The binder covered a largely helical surface of its target, a histidine phosphatase family protein from Actinomycetota. Exposed hydrophobic side chains lay there among polar and charged ones, with loops alongside.

Target sequence: MEIVLVRHGQPEWVRDDLNVDNPPLTSLGFRQAELVGRALEKEHFDQVWVSPLLRAQQTAAPLLQMLDLPLGEESTQAWLEEIRNPLWHGTPREKADAAYQEERSRPAEKRWDGLQDGEPVRDFVQRIHFGANLFLSERGITRSAQQLPVWNIEKPDQTILLIAHAGTNSVFINHMLGLTPTPWEWERFVIAHASINRLSSYEIGDGHTFGLTKLSDVEHLQADERTY

Starting design, an 86-residue minibinder: MPTSEEELIAYVRILRNPSASEEEIREAVRRVGEAAKREGLTRKQLKQLFSGARYEIVKLLAKRSSDGDAEERADEILDEMLAALD

The binding verdicts came from assessing predicted interfaces, so structures and outcomes alike were computed, not measured. Each variant made one mutation in the parent sequence, meaning the best design up to that point.

The first variant had leucine in place of Arg16, a residue on the binder's helix 1 that lay against target Leu134 and formed a salt bridge with Glu138. The predicted association with the target deteriorated, and the mutation was dropped. Leucine only grazed Glu138, and a new hydrogen bond from binder Glu56 to the backbone of target Trp79 did not compensate. Arginine's reach and positive charge probably both mattered.

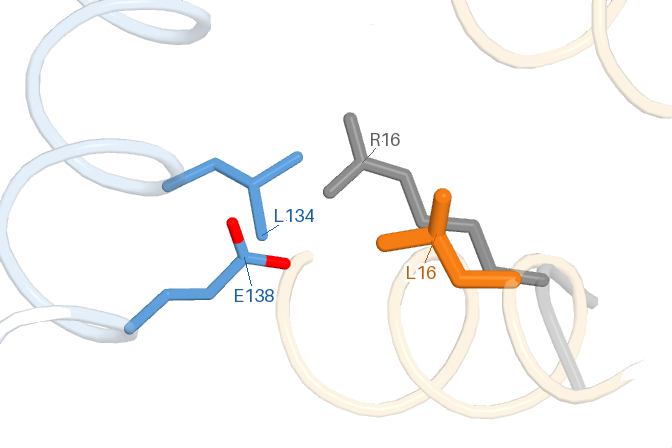
Leucine in place of Arg16 near target Leu134 and Glu138, with the old side chain gray, the new one orange and target residues blue. The close-ups each come from a single predicted structure, whose polar contacts are dashed; the text follows the consensus of the predictions, so the two can differ.

On helix 3, aspartate went in place of Gln48, which rested against target Gln126. The binder was predicted to grip about as tightly as the parent, which was retained. The shorter aspartate hardly reached Gln126, suggesting that this contact contributed little.

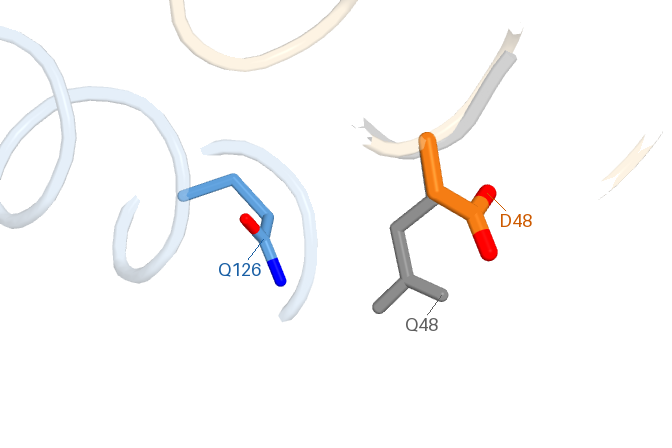
Aspartate in place of Gln48, with target Gln126.

Next came valine in place of Ser51, a helix 3 residue in faint contact with target Asp123 and Gln126. Per the model, this probably enhanced recognition of the target, and the variant became the parent sequence. Valine settled against Asp123. Its branched side chain likely filled space that serine had left open, even though its neighbour was charged.

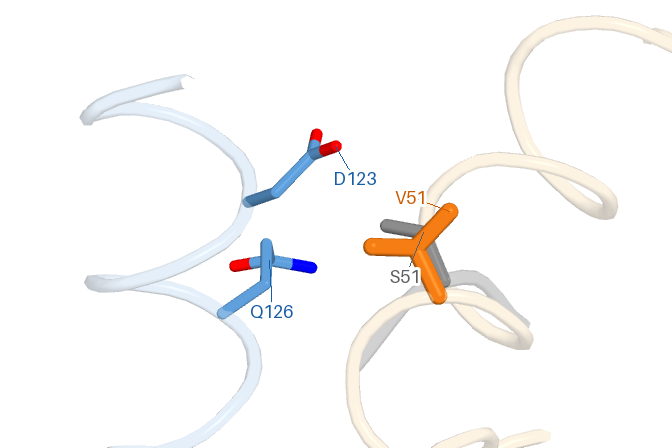
Valine in place of Ser51, with target Asp123 and Gln126.

Valine was also tried in place of Ala53, whose methyl group sat against target Phe130. This binder was predicted to engage the target far less tightly than the parent, so alanine stayed. The model could not place the variant reliably. There may have been no room for more than a methyl group between helix 3 and the aromatic ring.

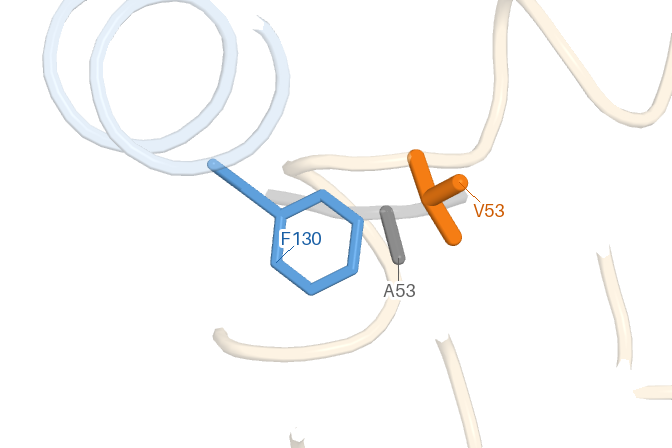
Valine in place of Ala53, with target Phe130.

Histidine was then put in place of Val51, the binder's recently acquired contact with target Asp123. The complex was expected to form less readily, and valine was kept. Histidine only brushed Asp123. Since both a small hydroxyl and a larger polar ring fared worse than valine, the position seemed to prefer compact, nonpolar bulk.

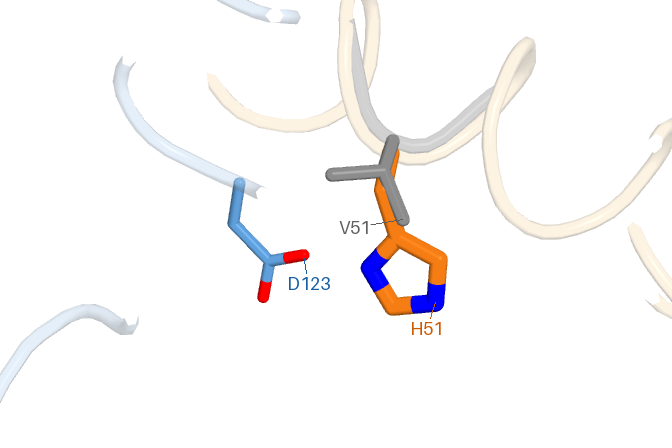
Histidine in place of Val51, with target Asp123.

Back on helix 1, histidine went in place of Arg13, which lay across target Leu134 and Glu138. The modelled association weakened, and the parent stood. Histidine kept contact with Glu138 and hydrogen-bonded to Ser137, while binder Gln48 gained a hydrogen bond to the backbone of target Arg122. The packing on Leu134 was gone, however, and the new bonds apparently could not replace arginine's length and charge.

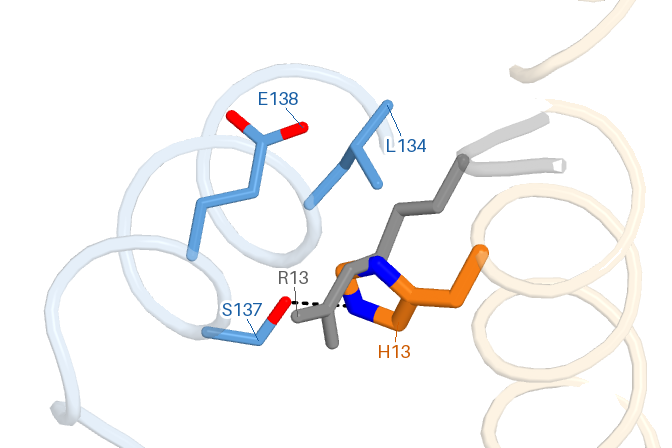
Histidine in place of Arg13, with target Leu134, Ser137 and Glu138.

The following variant carried methionine in place of Leu8, a helix 1 residue nestled against target Phe130. Its computed grip was about as tight as the parent's, and leucine was retained. Methionine met the same ring, so a flexible hydrophobic side chain of similar size seemed to serve equally well.

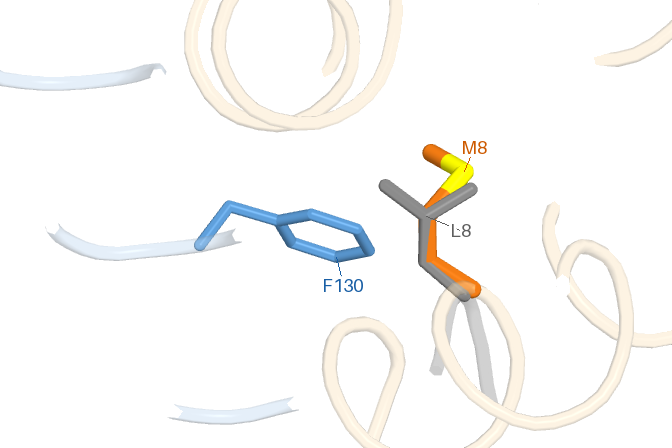
Methionine in place of Leu8, with target Phe130.

Lysine in place of Glu5 reversed the charge of a helix 1 residue that hydrogen-bonded to target Asn133. According to the model, this probably impaired recognition severely, and it was not carried forward. Lysine found no lasting partner on the target. The lost bond may have contributed, but so may the positive charge, which is generally unfavorable near the start of a helix.

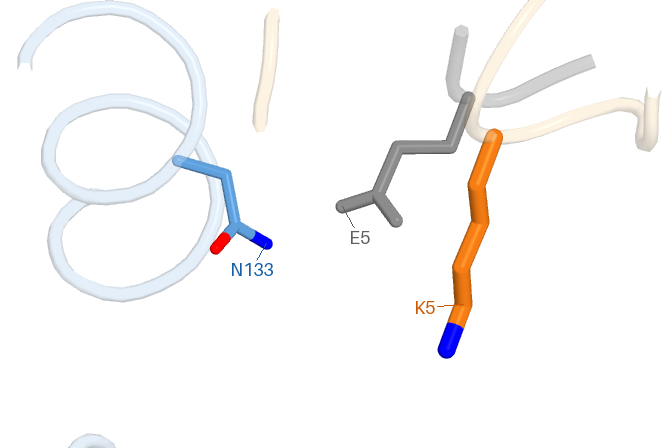
Lysine in place of Glu5, with target Asn133.

Asparagine was tried in place of Arg13, the binder residue spanning target Leu134 and Glu138. The variant was predicted to engage the target less tightly than the parent and was set aside. Asparagine made only glancing contact with either residue. As with histidine, a shorter side chain lacking a firm positive charge appeared to suit this spot less well.

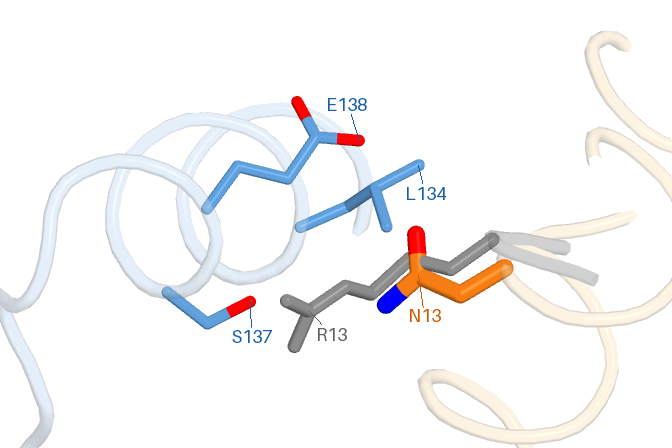
Asparagine in place of Arg13, with target Leu134, Ser137 and Glu138.

On helix 3, leucine went in place of Glu56, which skimmed target Ala78 and Leu134. The complex was predicted to form more readily, and this variant became the parent sequence, carrying Val51 and Leu56. Leucine packed against Phe130. The likely benefit was that a carboxylate, costly to strip of water beside a hydrophobic patch, gave way to a side chain that could join the patch.

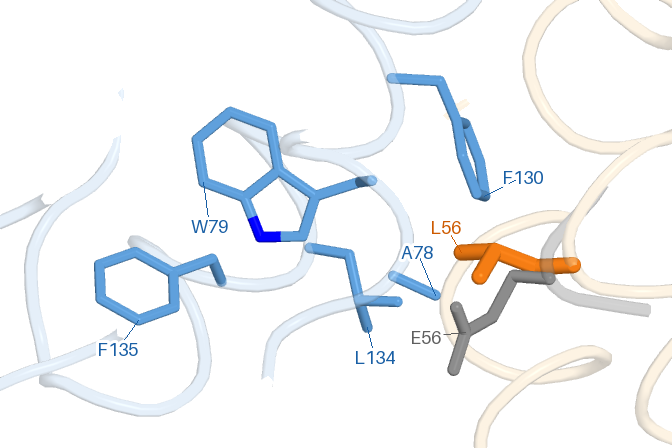
Leucine in place of Glu56, with target Ala78, Trp79, Phe130, Leu134 and Phe135.

Next door, glutamine was put in place of Tyr55, which leaned on target Ala78 and Arg127 and hydrogen-bonded to Glu81. The predicted association seemed to hold, and with no gain the tyrosine stayed. Glutamine hydrogen-bonded to Arg84 and Arg127 and still lay against the latter. This polar part of the target appeared to accept more than one arrangement of hydrogen bonds.

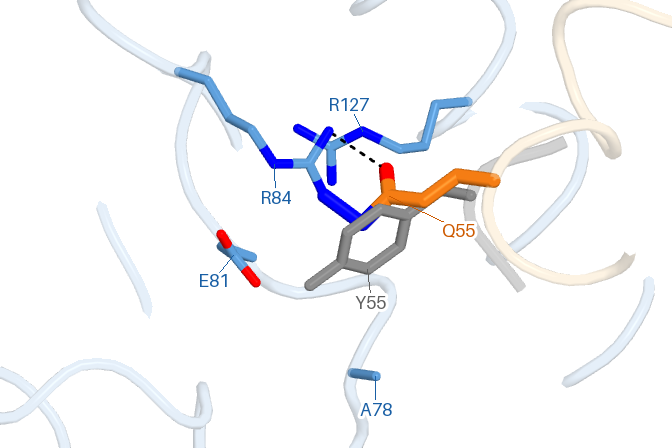
Glutamine in place of Tyr55, with target Ala78, Glu81, Arg84 and Arg127.

Threonine in place of Gly52 added a side chain where helix 3 lightly touched target Gln126, Arg127 and Phe130. The binder was expected to grip far more loosely than the parent, so glycine remained. Threonine pressed against Gln126 and Phe130, but binder Val51 lost its packing on target Asp123, and binder Tyr55 its packing on Ala78. The added bulk probably wedged the helix away from the surface.

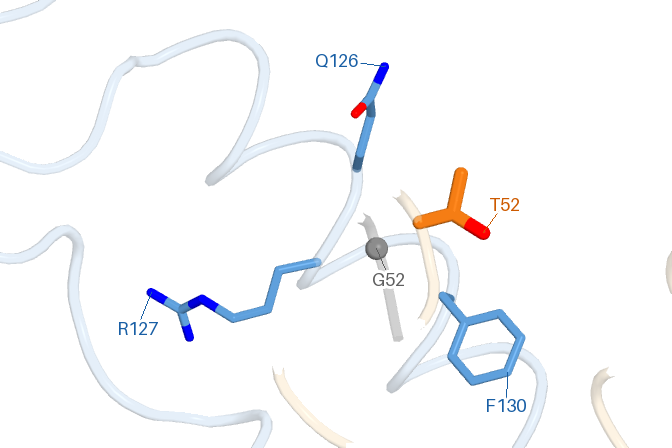
Threonine in place of Gly52, with target Gln126, Arg127 and Phe130.

Glutamine then went in place of Leu8, one of the binder's contacts with target Phe130. Per the model, recognition probably suffered greatly, and the mutation was discarded. No dependable binding arrangement emerged. Methionine, similar in length, had been tolerated, which pointed to the polar amide as the likely problem beside the aromatic ring.

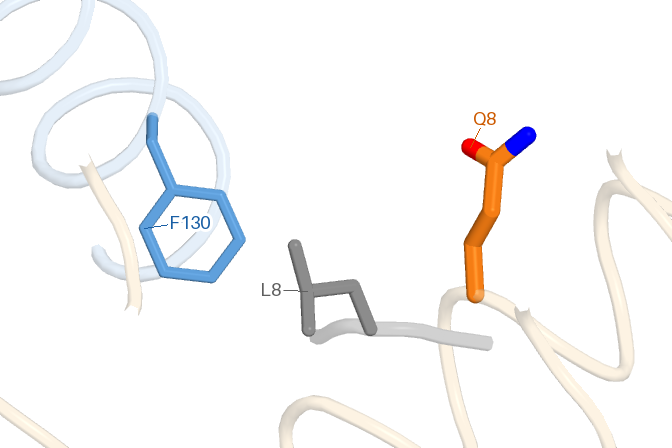
Glutamine in place of Leu8, laid onto the parent's pose, with target Phe130.

The adjacent mutation was phenylalanine in place of Ile9, which contacted target Phe130, Asn133 and Leu134. This binder was predicted to engage the target more tightly than the parent, and it became the parent sequence, with Val51 and Leu56 retained. Phenylalanine touched the same target residues, but the surrounding interface shifted. Binder Val12 gained packing on target Leu134, Val51 on Gln126, and Leu56 on Trp79. Meanwhile binder Glu5 lost its hydrogen bond to target Asn133, Arg13 came off Leu134, and Tyr55 came off Ala78.

The broader ring may have covered the hydrophobic patch better and reseated both helices. The result also suggested that the lost hydrogen bond alone had not explained the earlier outcome with lysine in place of Glu5.

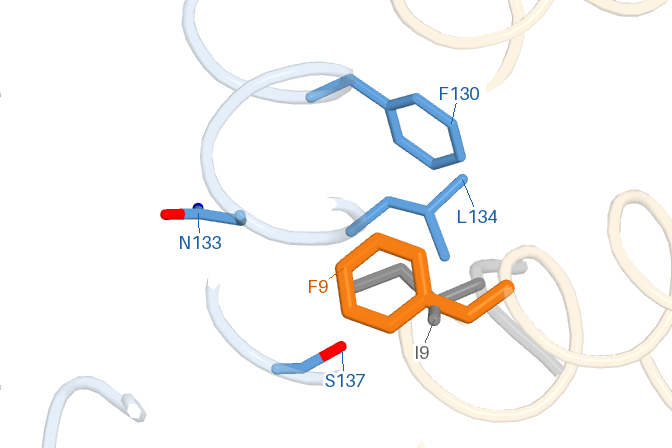
Phenylalanine in place of Ile9, with target Phe130, Asn133, Leu134 and Ser137.

Aspartate was placed instead of Asn17, a binder loop residue with no persistent target contact. The complex was predicted to form much less readily, and asparagine was kept. The model gave no trustworthy placement for the variant, and the contacts did not explain why.

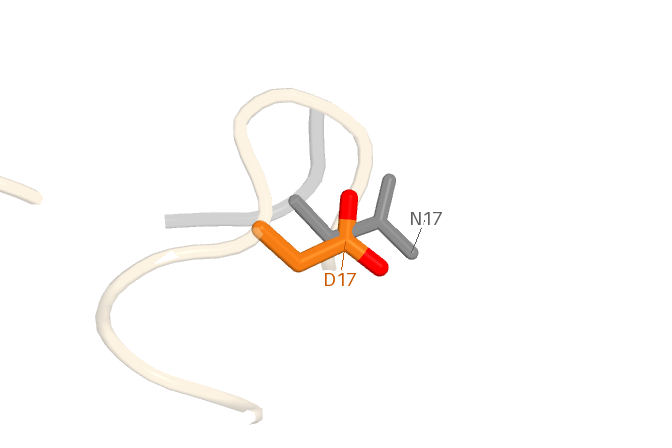
Aspartate in place of Asn17, laid onto the parent's pose, with no target residue close enough to draw.

Valine was tried in place of Gly52, where the binder passed close to target Gln126, Arg127 and Phe130. The modelled association deteriorated sharply, leaving the parent unchanged, and the variant could not be positioned with confidence. Valine and threonine have similar shapes but differ in polarity, so crowding was the likelier cause in both cases.

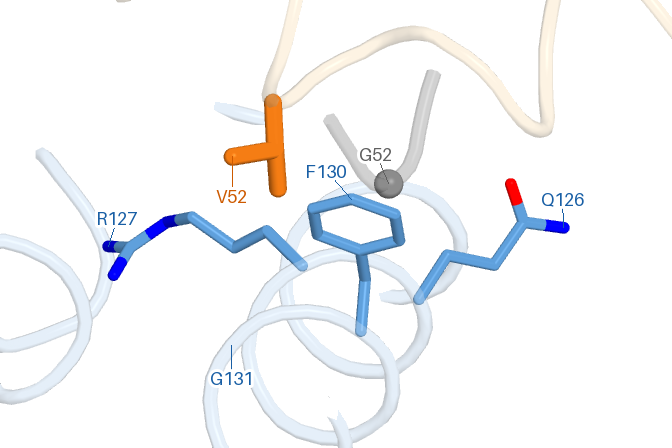
Valine in place of Gly52, laid onto the parent's pose, with target Gln126, Arg127, Phe130 and Gly131.

Threonine went in place of Asp67, a binder loop residue that made no regular contact with the target. The predicted grip was about the same as the parent's, and aspartate stayed. Threonine also remained clear of the target, consistent with a position that contributed little to the interface.

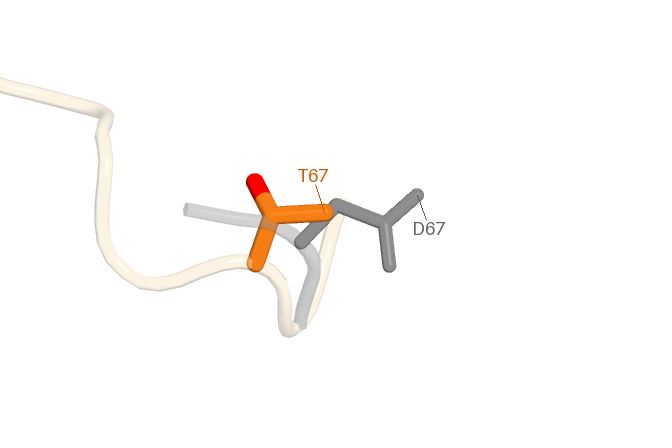
Threonine in place of Asp67, with no target residue close enough to draw.

Phenylalanine was put in place of Lys59, a helix 3 residue that lay against target Ala78 and formed a salt bridge with Glu81, close to the like charge of Arg84. Per the model, this probably impaired recognition severely, and lysine was retained. No reliable pose was found. A rigid, uncharged ring could not preserve the salt bridge and may have fitted poorly among charged neighbours.

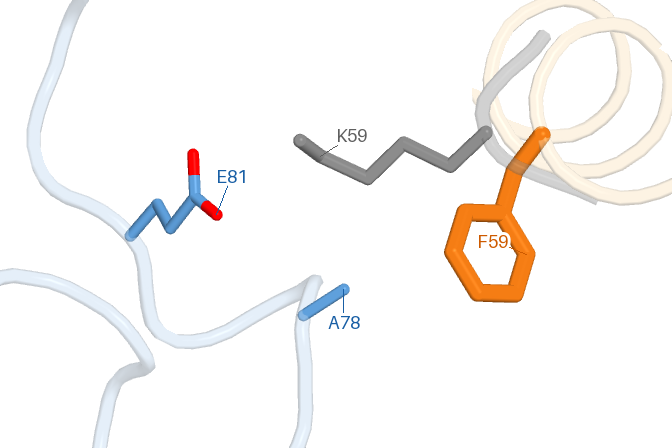
Phenylalanine in place of Lys59, laid onto the parent's pose, with target Ala78 and Glu81.

The best design overall had phenylalanine in place of Ile9, valine in place of Ser51 and leucine in place of Glu56. It was predicted to bind far better than the starting design, and its interface was modelled with confidence.

Final sequence: MPTSEEELFAYVRILRNPSASEEEIREAVRRVGEAAKREGLTRKQLKQLFVGARYLIVKLLAKRSSDGDAEERADEILDEMLAALD

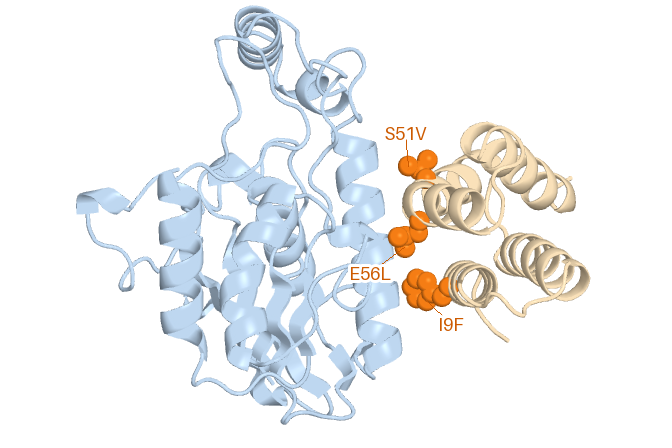
The whole final complex, with the target pale blue, the binder pale orange and the side chains that differ from the start as orange spheres.

Taken together, the predictions favored a hydrophobic cluster around target Phe130 and Leu134. Binder Leu8, Phe9, Val12, Ala53 and Leu56 all met Phe130, with Phe9 and Val12 also covering Leu134, and Leu56 reaching Ala78 and Trp79. Position 8 accepted leucine or methionine, position 9 did better with an aromatic ring, and position 56 preferred leucine to an acid. Where helix 3 ran closest, the model favored glycine at 52 and alanine at 53, with a compact valine at 51 against target Asp123 and Gln126.

Around that cluster, the predictions favored long, positive binder side chains facing the target's glutamates: Arg16 with Glu138 and Lys59 with Glu81, alongside the untested pairing of Lys63 with Glu73. Arginine was also preferred at 13, though it was not among the final design's main contacts. Position 55 took either tyrosine or glutamine against target Arg84 and Arg127, and positions 48 and 67 tolerated the mutations tried. The changes to avoid, by these predictions, were branched bulk at 52 or 53, a polar side chain at 8, histidine at 51, hydrophobic replacements for the salt bridges at 16 and 59, lysine at 5 and aspartate at 17.